Antibody Fv substitutions against a YcgL domain protein

The target was the YcgL domain-containing protein M911_01360 from Gammaproteobacteria.

Target sequence: MQCYVYRSSRRQDTYVYLPAKDDFSNIPQALLNVFGTPEFALEFVLSPDRRLAREDPSQVLANLKNQGFHLQMPPENDRPA

Starting Fv, numbered sequentially along each chain: VH: QVQLVQSGAEVKKPGSSVKVSCKASGGSINRYLISWVRQAPGQGLEWMGWIFAGIGADNYAQKFQGRVIITADESSNTAYMELNSLKSEDTAVYYCAKSLYVKRPNGLIETTSAFDIWGQGTMVTVSS VL: DIVLTQTPLSLPVSLGDQASISCRSSQSVIDSDGDNSLHWYLQKPGQSPKLLIYKVSNRFSGVPDRFSGSGSGTDFTLKISRVEAEDLGVYFCSQMVNSSSGTFGAGTKLELK

Modelled complex:
């Protein structure tokens, strides 16, 4: 499944994954307000066996299919100084 | 100003491995899409793969699948390319390169597939 | 893989000449934005490649306006309106559609007659 990843302009280490490029229509407006202007980072093919650093690829795929986005939050222990 | 500085030249024997480093300065490596590209003597450029450390995603050219491993270390702000089972045809200059970010006419910032910042290159010589 | 075929492979010129380099792709290089993901680099002897033109026709920052790019479909061209000594070297076209496997043309050596 082709996946499109955007970095938050307002929150460090915060990303959203989309199944279609620039289609933010399924993201709640309150979340978009906190996320800020999305910055397109990369696109790639996502599959259940693909390695990601912090996210479960099967969960990402499920969220893309079922709700049209996946939000990746920063880890609790990786706070900026 | 973003810069990419690579490790020094290496001489390797067939069947061994090499790991080339690419240290970023002027910005966090987590924000960049880093590709590795090689160039054999007198030949053209050959894309090997990329990493985006921000989400830990990587991708490899089919030719190198199973032989190349691209990684990144956030604490040292450094990307790595490891090529295994070296052969004489792997003799080349190995470059790391960062994808260009541009502002679209609508004001949004996006990554392009062009490479705007290149490391200086690392010569890897494979000989018996 | 998308094959990029550059012509000519060697282009002898005199300083002040107009130069034209062709790059043809074996299939579409249109990315997810609907843009042609076709780029041009110059590699001078002993140096890393340097970006000239991205997405067919956009000059990268600091690139002189004597460099221009054009093209449509699978047929792309880099032009130099007036060759200077600093323009000598090898020119590569490249593509990487949708973050899939990227490829480069074989290169065109721009050299003095």
């Amino acid at each position: 499944m082709q996946c499109y990843v955007y970095r938050s302009s307002r929150r460090q280490d915060t990303y959203v994954y989309l199944p279609a490029k620039d289609d933010f229509s399924n993201i709640p407006q309150a979340l978009l307000n906190v996320f800020g202007t999305p910055e397109f980072a990369l696109e790639f093919v996502l599959s259940p066996d693909r390695r990601l650093a912090r996210e479960d690829p099967s969960q990402v795929l499920a969220n893309l299919k079922n709700q049209g986005f996946h939000l990746q939050m920063p880890p609790e222990n990786d706070r900026p100084a | 100003q973003v810069q990419l500085v690579q490790s020094g030249a290496e001489v390797k024997k067939p069947g061994s491995s090499v790991k080339v480093s690419c240290k970023a300065s002027g910005g966090s490596i987590n924000r960049y899409l880093i590709s590795w590209v090689r160039q054999a003597p007198g030949q053209g450029l050959e894309w090997m793969g990329w990493i985006f450390a921000g989400i830990g995603a990587d991708n490899y050219a089919q030719k190198f699948q199973g032989r190349v491993i691209i990684t990144a270390d956030e604490s040292s702000n450094t990307a790595y390319m490891e090529l295994n089972s070296l052969k004489s045809e792997d003799t080349a200059v190995y470059y790391c390169a960062k994808s260009l970010y541009v502002k679209r006419p609508n004001g949004l910032i996006e990554t392009t597939s062009a490479f705007d910042i290149w490391g200086q290159g690392t010569m890897v010589t494979v000989s018996s | 893989d998308i094959v990029l075929t550059q012509t000519p492979l060697s282009l002898p010129v005199s300083l002040g000449d107009q130069a034209s380099i062709s790059c043809r792709s074996s299939q579409s290089v249109i990315d997810s934005d609907g843009d042609n993901s076709l780029h041009w680099y110059l590699q001078k002897p002993g140096q890393s490649p340097k970006l000239l033109i991205y997405k067919v026709s956009n000059r990268f920052s600091g690139v002189p306006d004597r460099f221009s790019g054009s093209g449509s479909g699978t047929d792309f061209t880099l032009k130099i309106s007036r060759v200077e000594a600093e323009d000598l070297g090898v020119y590569f076209c490249s593509q990487m559609v949708n973050s899939s496997s990227g490829t480069f043309g074989a290169g065109t050596k721009l050299e003095l007659k």

All structures and binding effects described here are model predictions, and experiments might show something different.

Design 1. VH Leu108Arg ranked better than the starting Fv. In CDR-H3, the leucine had only grazed target Thr37 and Pro38. The arginine lay against Pro38 and formed a salt bridge with Asp22 in a target loop, while VH Arg104 lost its own bridge to that aspartate. Since the bridge merely changed hands, the gain may have come from closer packing, including a new contact between VH Ile109 and target Glu39. This design became the template.

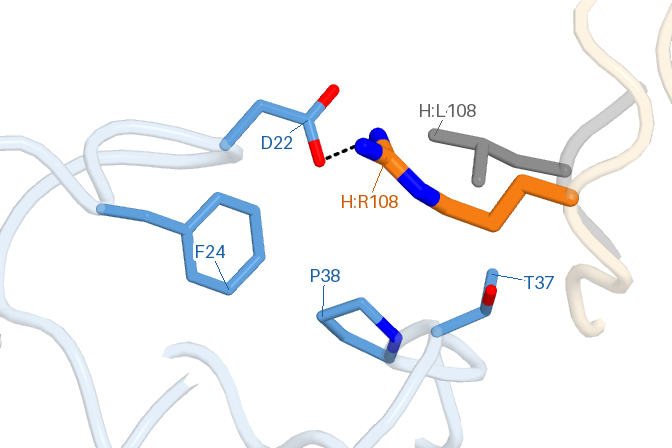
VH Leu108Arg near target Asp22, Thr37 and Pro38, with the old side chain in gray, the new one in orange and target residues in blue. In every panel, a dashed line is a polar contact in that particular model; some don't hold up in repeat predictions, and the text doesn't count them.

Design 2. VH Ala57Thr was expected to enhance affinity. The alanine in CDR-H2 had rested against target Phe44, whereas the threonine hydrogen-bonded to target Arg50 and to the backbone of Arg51. A small side chain with a hydroxyl probably suited this spot, where a hydrophobic strand residue met a polar loop. The substitution joined Arg108 in the template.

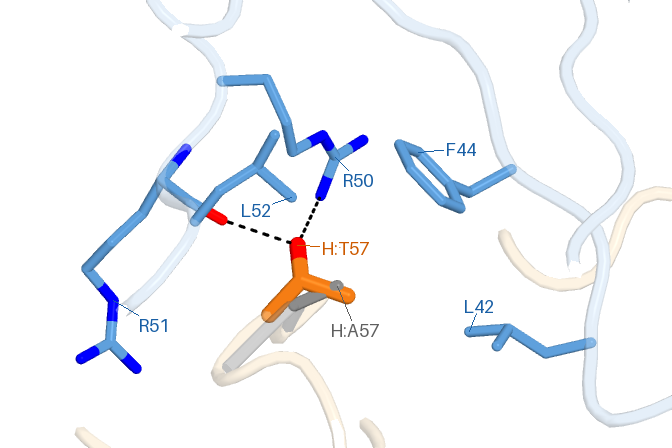
VH Ala57Thr beside target Phe44, Arg50 and Arg51.

Design 3. VH Glu110Ser was computed to be favorable. The CDR-H3 glutamate had formed a salt bridge with target Lys21 and leaned on Phe40, but it also sat close to the negative charge of Asp22. Serine gave up the bridge and made only faint contact with Phe40. Relief from repulsion, and from the cost of partly desolvating a carboxylate, may have outweighed those losses. Ser110 was carried forward in the template.

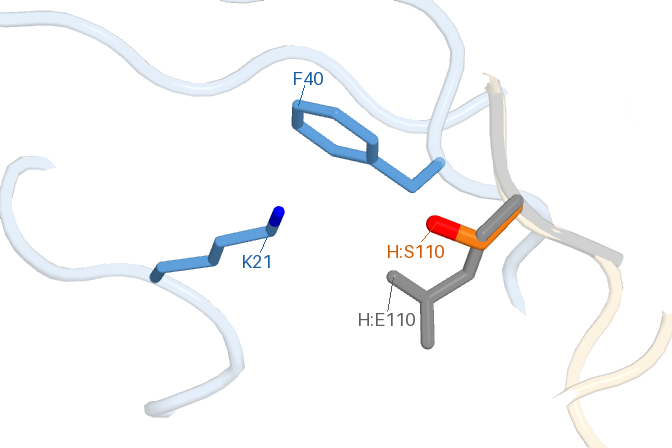
VH Glu110Ser with target Lys21 and Phe40.

Design 4. VH Phe52Gly ranked worse than the template. The CDR-H2 phenylalanine had covered target Tyr15, Ala41 and Leu42, all strand residues, and glycine retained just a trace of contact with Leu42. Removing the ring likely left this hydrophobic patch poorly filled. A hydrogen bond from VH Asn30 to target Asp13 also disappeared. Phe52 stayed.

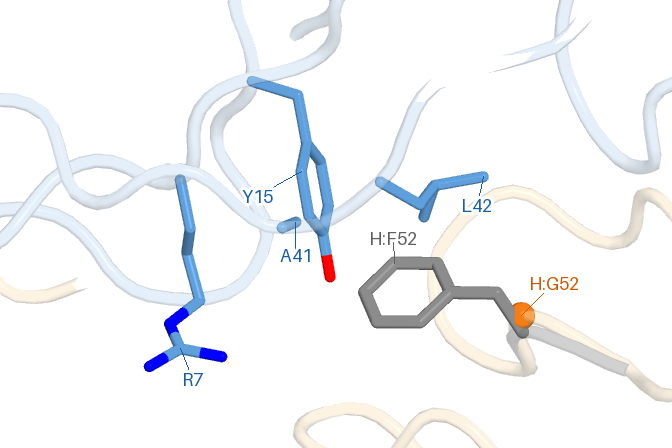
VH Phe52Gly next to target Tyr15, Ala41 and Leu42.

Design 5. VL Ser32Tyr was expected to reduce affinity sharply. In the template, this CDR-L1 serine hydrogen-bonded to target Lys21 and Glu43. Tyrosine settled against Lys21 and Phe40 and had a backbone hydrogen bond to Lys21, but the bond to Glu43 was gone, as was the one from VH Asn30 to target Asp13. A short hydroxyl side chain apparently fitted between the charged residues much better than a bulky ring, and the serine was retained.

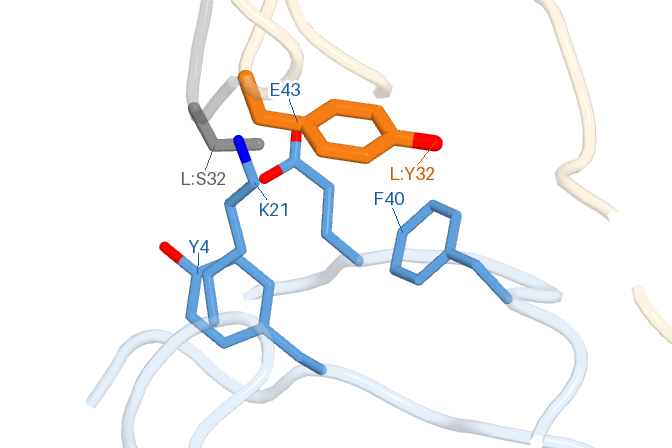
VL Ser32Tyr among target Lys21, Phe40 and Glu43.

Design 6. VH Arg31Ala ranked about level with the template. The CDR-H1 arginine had formed a salt bridge with target Glu39 while lying against the like-charged Arg7. Alanine removed attraction and repulsion together, which may have roughly cancelled, and it preserved the backbone hydrogen bond to Arg7. The bond from VH Asn30 to target Asp13 dropped out here too. The template kept Arg31.

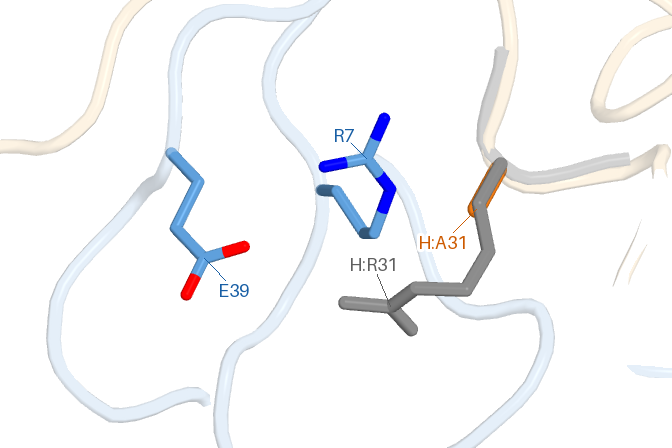
VH Arg31Ala with target Arg7 and Glu39.

Design 7. VH Ile55Met was computed to be strongly unfavorable. The CDR-H2 isoleucine had nestled among target Val5, Tyr15, Tyr17 and Phe44, with its backbone hydrogen-bonded to that of Ala53. Methionine still reached Val5, Tyr17 and Phe44 and added Leu42, but lost Tyr15 and the backbone bond. VH Thr57 also lost the contact it had with target Phe44 in the template, and VH Asn30 its bond to Asp13. Hydrophobicity alone was evidently insufficient, and the longer, unbranched chain may have unseated the loop. The substitution was dropped.

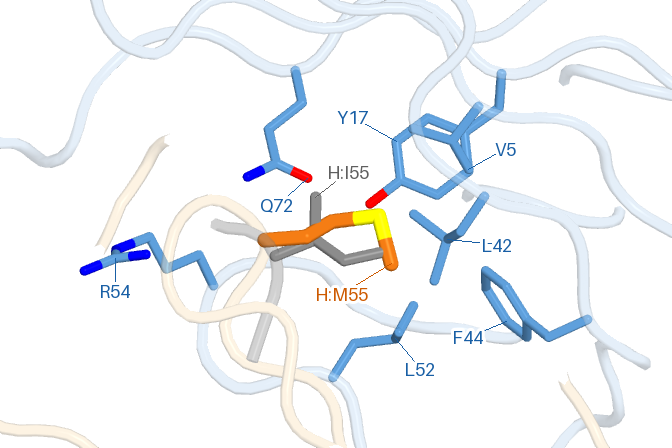
VH Ile55Met amid target Val5, Tyr17, Leu42 and Phe44.

Design 8. VH Ile55Ala ranked far worse than the template. Alanine preserved the backbone bond to target Ala53 but gave up the packing with Val5, Tyr15, Tyr17 and Phe44. VH Gly54 gained a backbone hydrogen bond to target Gln72, while VH Asn30 lost its bond to Asp13. Together with the methionine result, this suggested that the site needed both to be filled and to have a side chain of the matching shape. Ile55 remained.

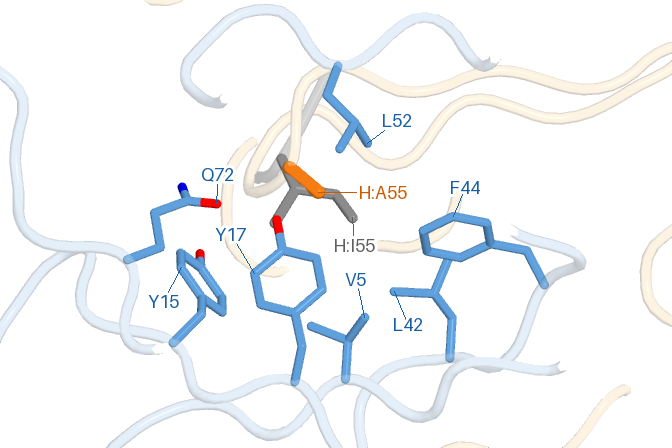
VH Ile55Ala with target Val5, Tyr15, Tyr17 and Phe44.

Design 9. VL Ser99Asn was expected to leave affinity essentially unchanged. Like the serine, asparagine at this CDR-L3 position touched target Glu43 and hydrogen-bonded to its backbone, so one small polar residue seemed to stand in for another. Elsewhere, VH contacts shifted in both directions, with Ser110 and Thr111 gaining packing against target Phe40 and Thr57 losing its contacts with Phe44 and Arg50. The template was left alone.

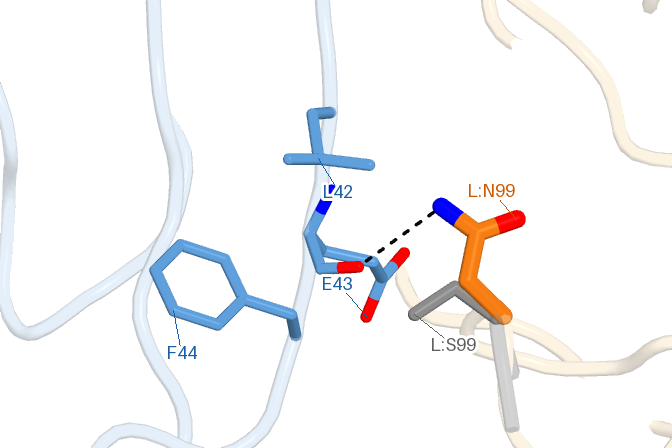
VL Ser99Asn alongside target Leu42, Glu43 and Phe44.

Design 10. VH Gly56Ser was expected to hurt binding. The CDR-H2 glycine had lightly brushed target Arg51, Leu52 and Ala53, and serine made firmer contact with Ala53. The contacts did not explain the decline. One possibility was that the loop needed a backbone conformation that glycine adopts more easily. Gly56 was kept.

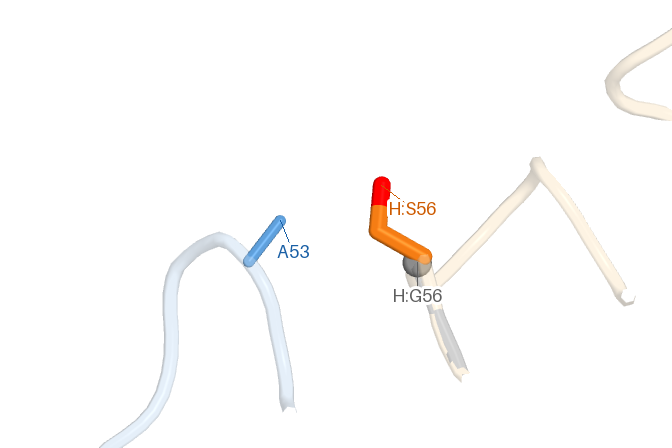
VH Gly56Ser beside target Ala53.

Design 11. VL Ser99Tyr was computed to be roughly neutral. Tyrosine exchanged the serine's hydrogen bond to the target Glu43 backbone for packing against Phe40, while still touching Glu43. VL Asn98 also gained contact with Glu43, but VH Arg31 lost its packing and backbone bond with target Arg7, and VH Arg108 moved off Pro38. With serine, asparagine and tyrosine faring alike, this position looked permissive. The template did not change.

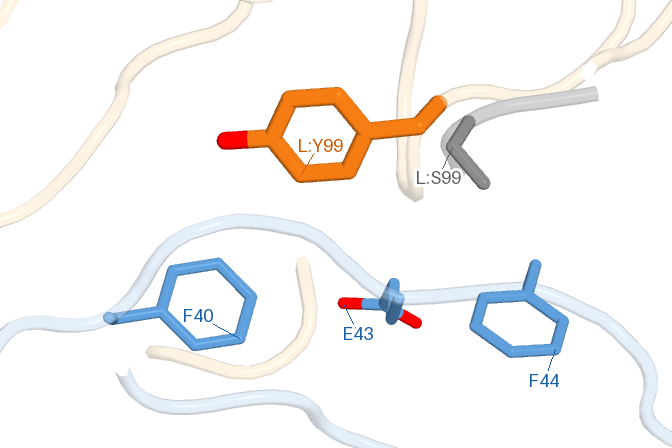
VL Ser99Tyr with target Phe40, Glu43 and Phe44.

Design 12. VH Gly54Arg ranked far below the template. The CDR-H2 glycine had made only slight contact with target Tyr15, Arg54 and Gln72. Arginine formed a salt bridge with target Asp13 and lay against Tyr15, but VH Phe52 lost Tyr15, VH Ile55 lost Tyr17, and VH Asn30 no longer bonded to Asp13. The large side chain probably pushed its neighbors off the hydrophobic patch, at a cost the new bridge could not repay. It was not adopted.

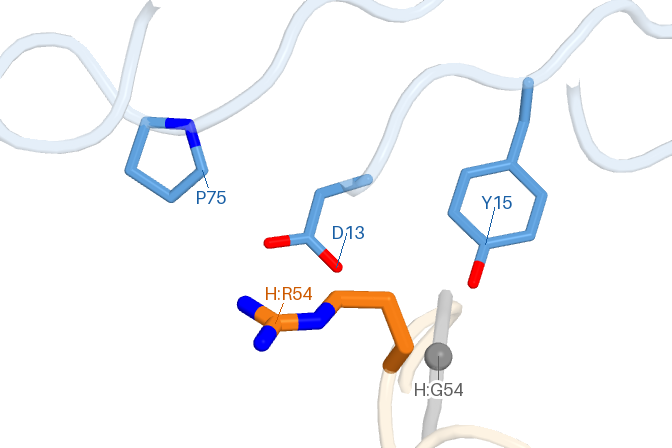
VH Gly54Arg near target Asp13 and Tyr15.

Design 13. VH Leu33Val made no appreciable difference to the ranking. The CDR-H1 leucine had rested on target Leu42, while the shorter valine only skimmed Ala41 and Leu42. VH Thr57 lost contact with target Phe44, and VL Asn98 gained contact with Glu43. The leucine's packing seemed to contribute little, perhaps because VH Trp50 and Phe52 also covered Leu42. The template retained Leu33.

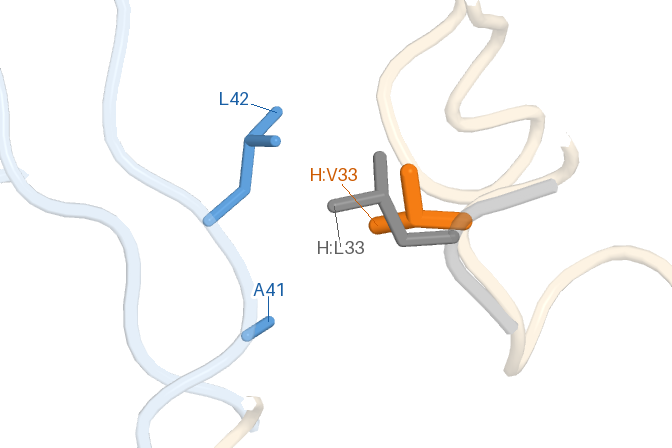
VH Leu33Val with target Ala41 and Leu42.

Design 14. VH Asn30Ser was expected neither to help nor to hurt. The CDR-H1 asparagine had hydrogen-bonded to Asp13 in a target loop, and serine gave that up, leaving only a glancing contact with Tyr15. The bond therefore appeared dispensable, which made its loss an unlikely explanation for the earlier setbacks in which it vanished. Asn30 stayed in place.

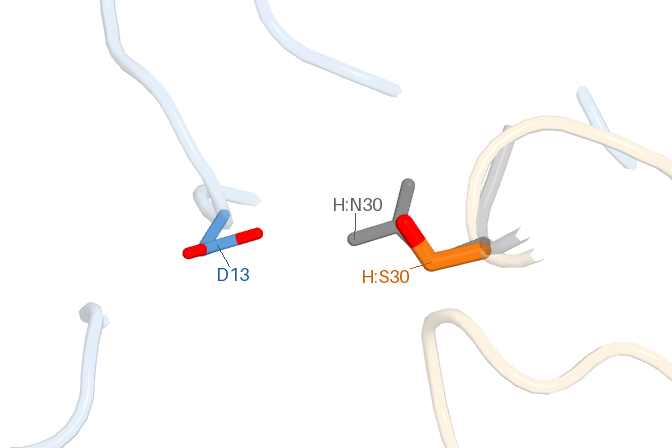
VH Asn30Ser near target Asp13.

Design 15. VH Phe52Ile was computed to be highly unfavorable. The model could not place this Fv reliably on the target, so there were no new contacts to compare with the phenylalanine's packing against target Tyr15, Ala41 and Leu42. As glycine had also ranked worse, the patch plausibly favored a flat aromatic ring that a branched aliphatic chain could not mimic. The template kept Phe52.

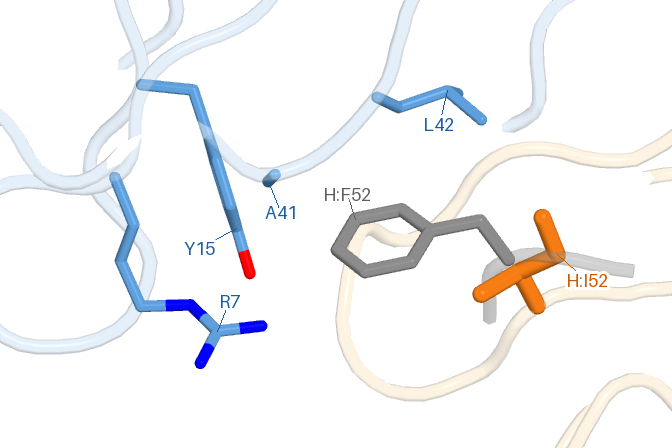
VH Phe52Ile with target Tyr15, Ala41 and Leu42.

Design 16. VH Asn59Gln ranked about the same as the template. The CDR-H2 asparagine was only marginally in contact with target Arg50, and the longer glutamine reached it with a hydrogen bond. That bond may have added little because VH Thr57 and Asp58 already engaged Arg50 in the template. The substitution was not carried forward.

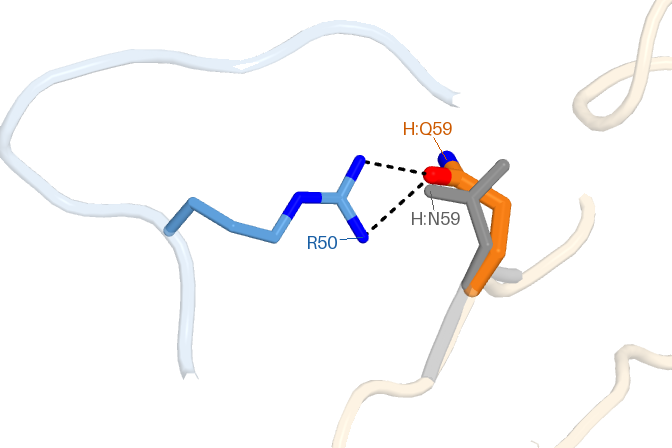
VH Asn59Gln beside target Arg50.

Design 17. VH Leu33Met was expected to have little effect on affinity. Methionine scarcely reached target Leu42, against which the leucine had packed. VH Ile55 picked up contact with Leu42 and VL Asn98 gained a backbone bond to target Gln2, while VH Thr111 traded some hydrogen bonding for packing and VH Thr57 lost Phe44. As with valine, looser contact at position 33 seemed tolerable, and the template was unchanged.

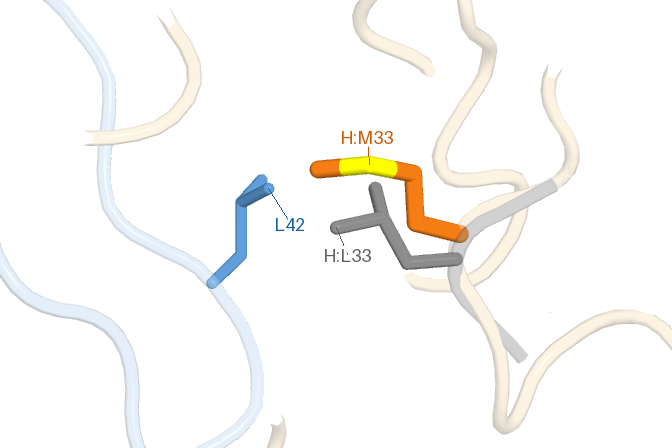
VH Leu33Met next to target Leu42.

The best overall was design 3, carrying VH Ala57Thr + Leu108Arg + Glu110Ser. It ranked far better than the starting Fv, and its interface was predicted with confidence. In this complex VH Arg108 lay against target Thr37 and Pro38 without the salt bridge to Asp22, another reason not to credit its benefit to charge alone.

Final Fv: VH: QVQLVQSGAEVKKPGSSVKVSCKASGGSINRYLISWVRQAPGQGLEWMGWIFAGIGTDNYAQKFQGRVIITADESSNTAYMELNSLKSEDTAVYYCAKSLYVKRPNGRISTTSAFDIWGQGTMVTVSS VL: DIVLTQTPLSLPVSLGDQASISCRSSQSVIDSDGDNSLHWYLQKPGQSPKLLIYKVSNRFSGVPDRFSGSGSGTDFTLKISRVEAEDLGVYFCSQMVNSSSGTFGAGTKLELK

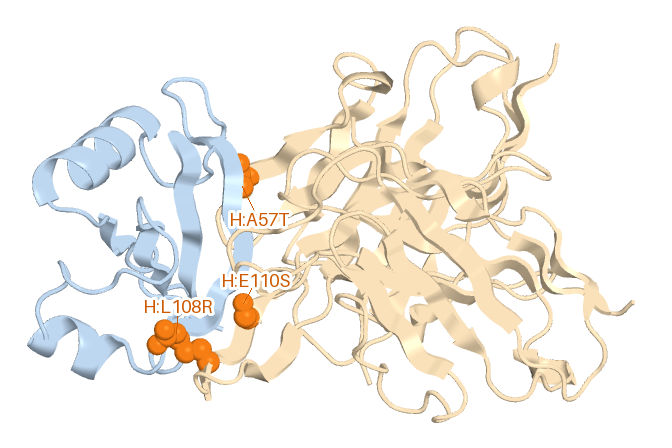
The whole final complex, with the target in pale blue, the Fv in pale orange and side chains that differ from the start as orange spheres.

Against this target, the predictions favored a closely fitted CDR-H2 over the hydrophobic strand residues. That meant an aromatic ring at VH 52 for target Tyr15, Ala41 and Leu42, isoleucine at VH 55 for Val5, Tyr15, Tyr17 and Phe44, and glycines at VH 54 and 56. Around this core they favored small hydroxyl side chains, with threonine at VH 57 for target Arg50 and Arg51, serine at VL 32 for Lys21 and Glu43, and serine in place of an acid at VH 110 near Asp22. Arginine was preferred to leucine at VH 108, beside target Pro38.

The final model also relied on contacts that no substitution tested. VH Trp50 covered target Leu42 and Phe44, VH Asp58 and VL Asp33 formed salt bridges with Arg51 and Lys21 respectively, and VH Ile109 and Thr111 paired backbone to backbone with Phe40.

VH 30, 31, 33 and 59 and VL 99 tolerated the replacements tried, without gaining from them. The predictions argued against shrinking or reshaping VH Phe52 and Ile55, adding side chains at the neighboring glycines, putting a bulky ring at VL 32, or accepting a new salt bridge at the expense of the hydrophobic fit.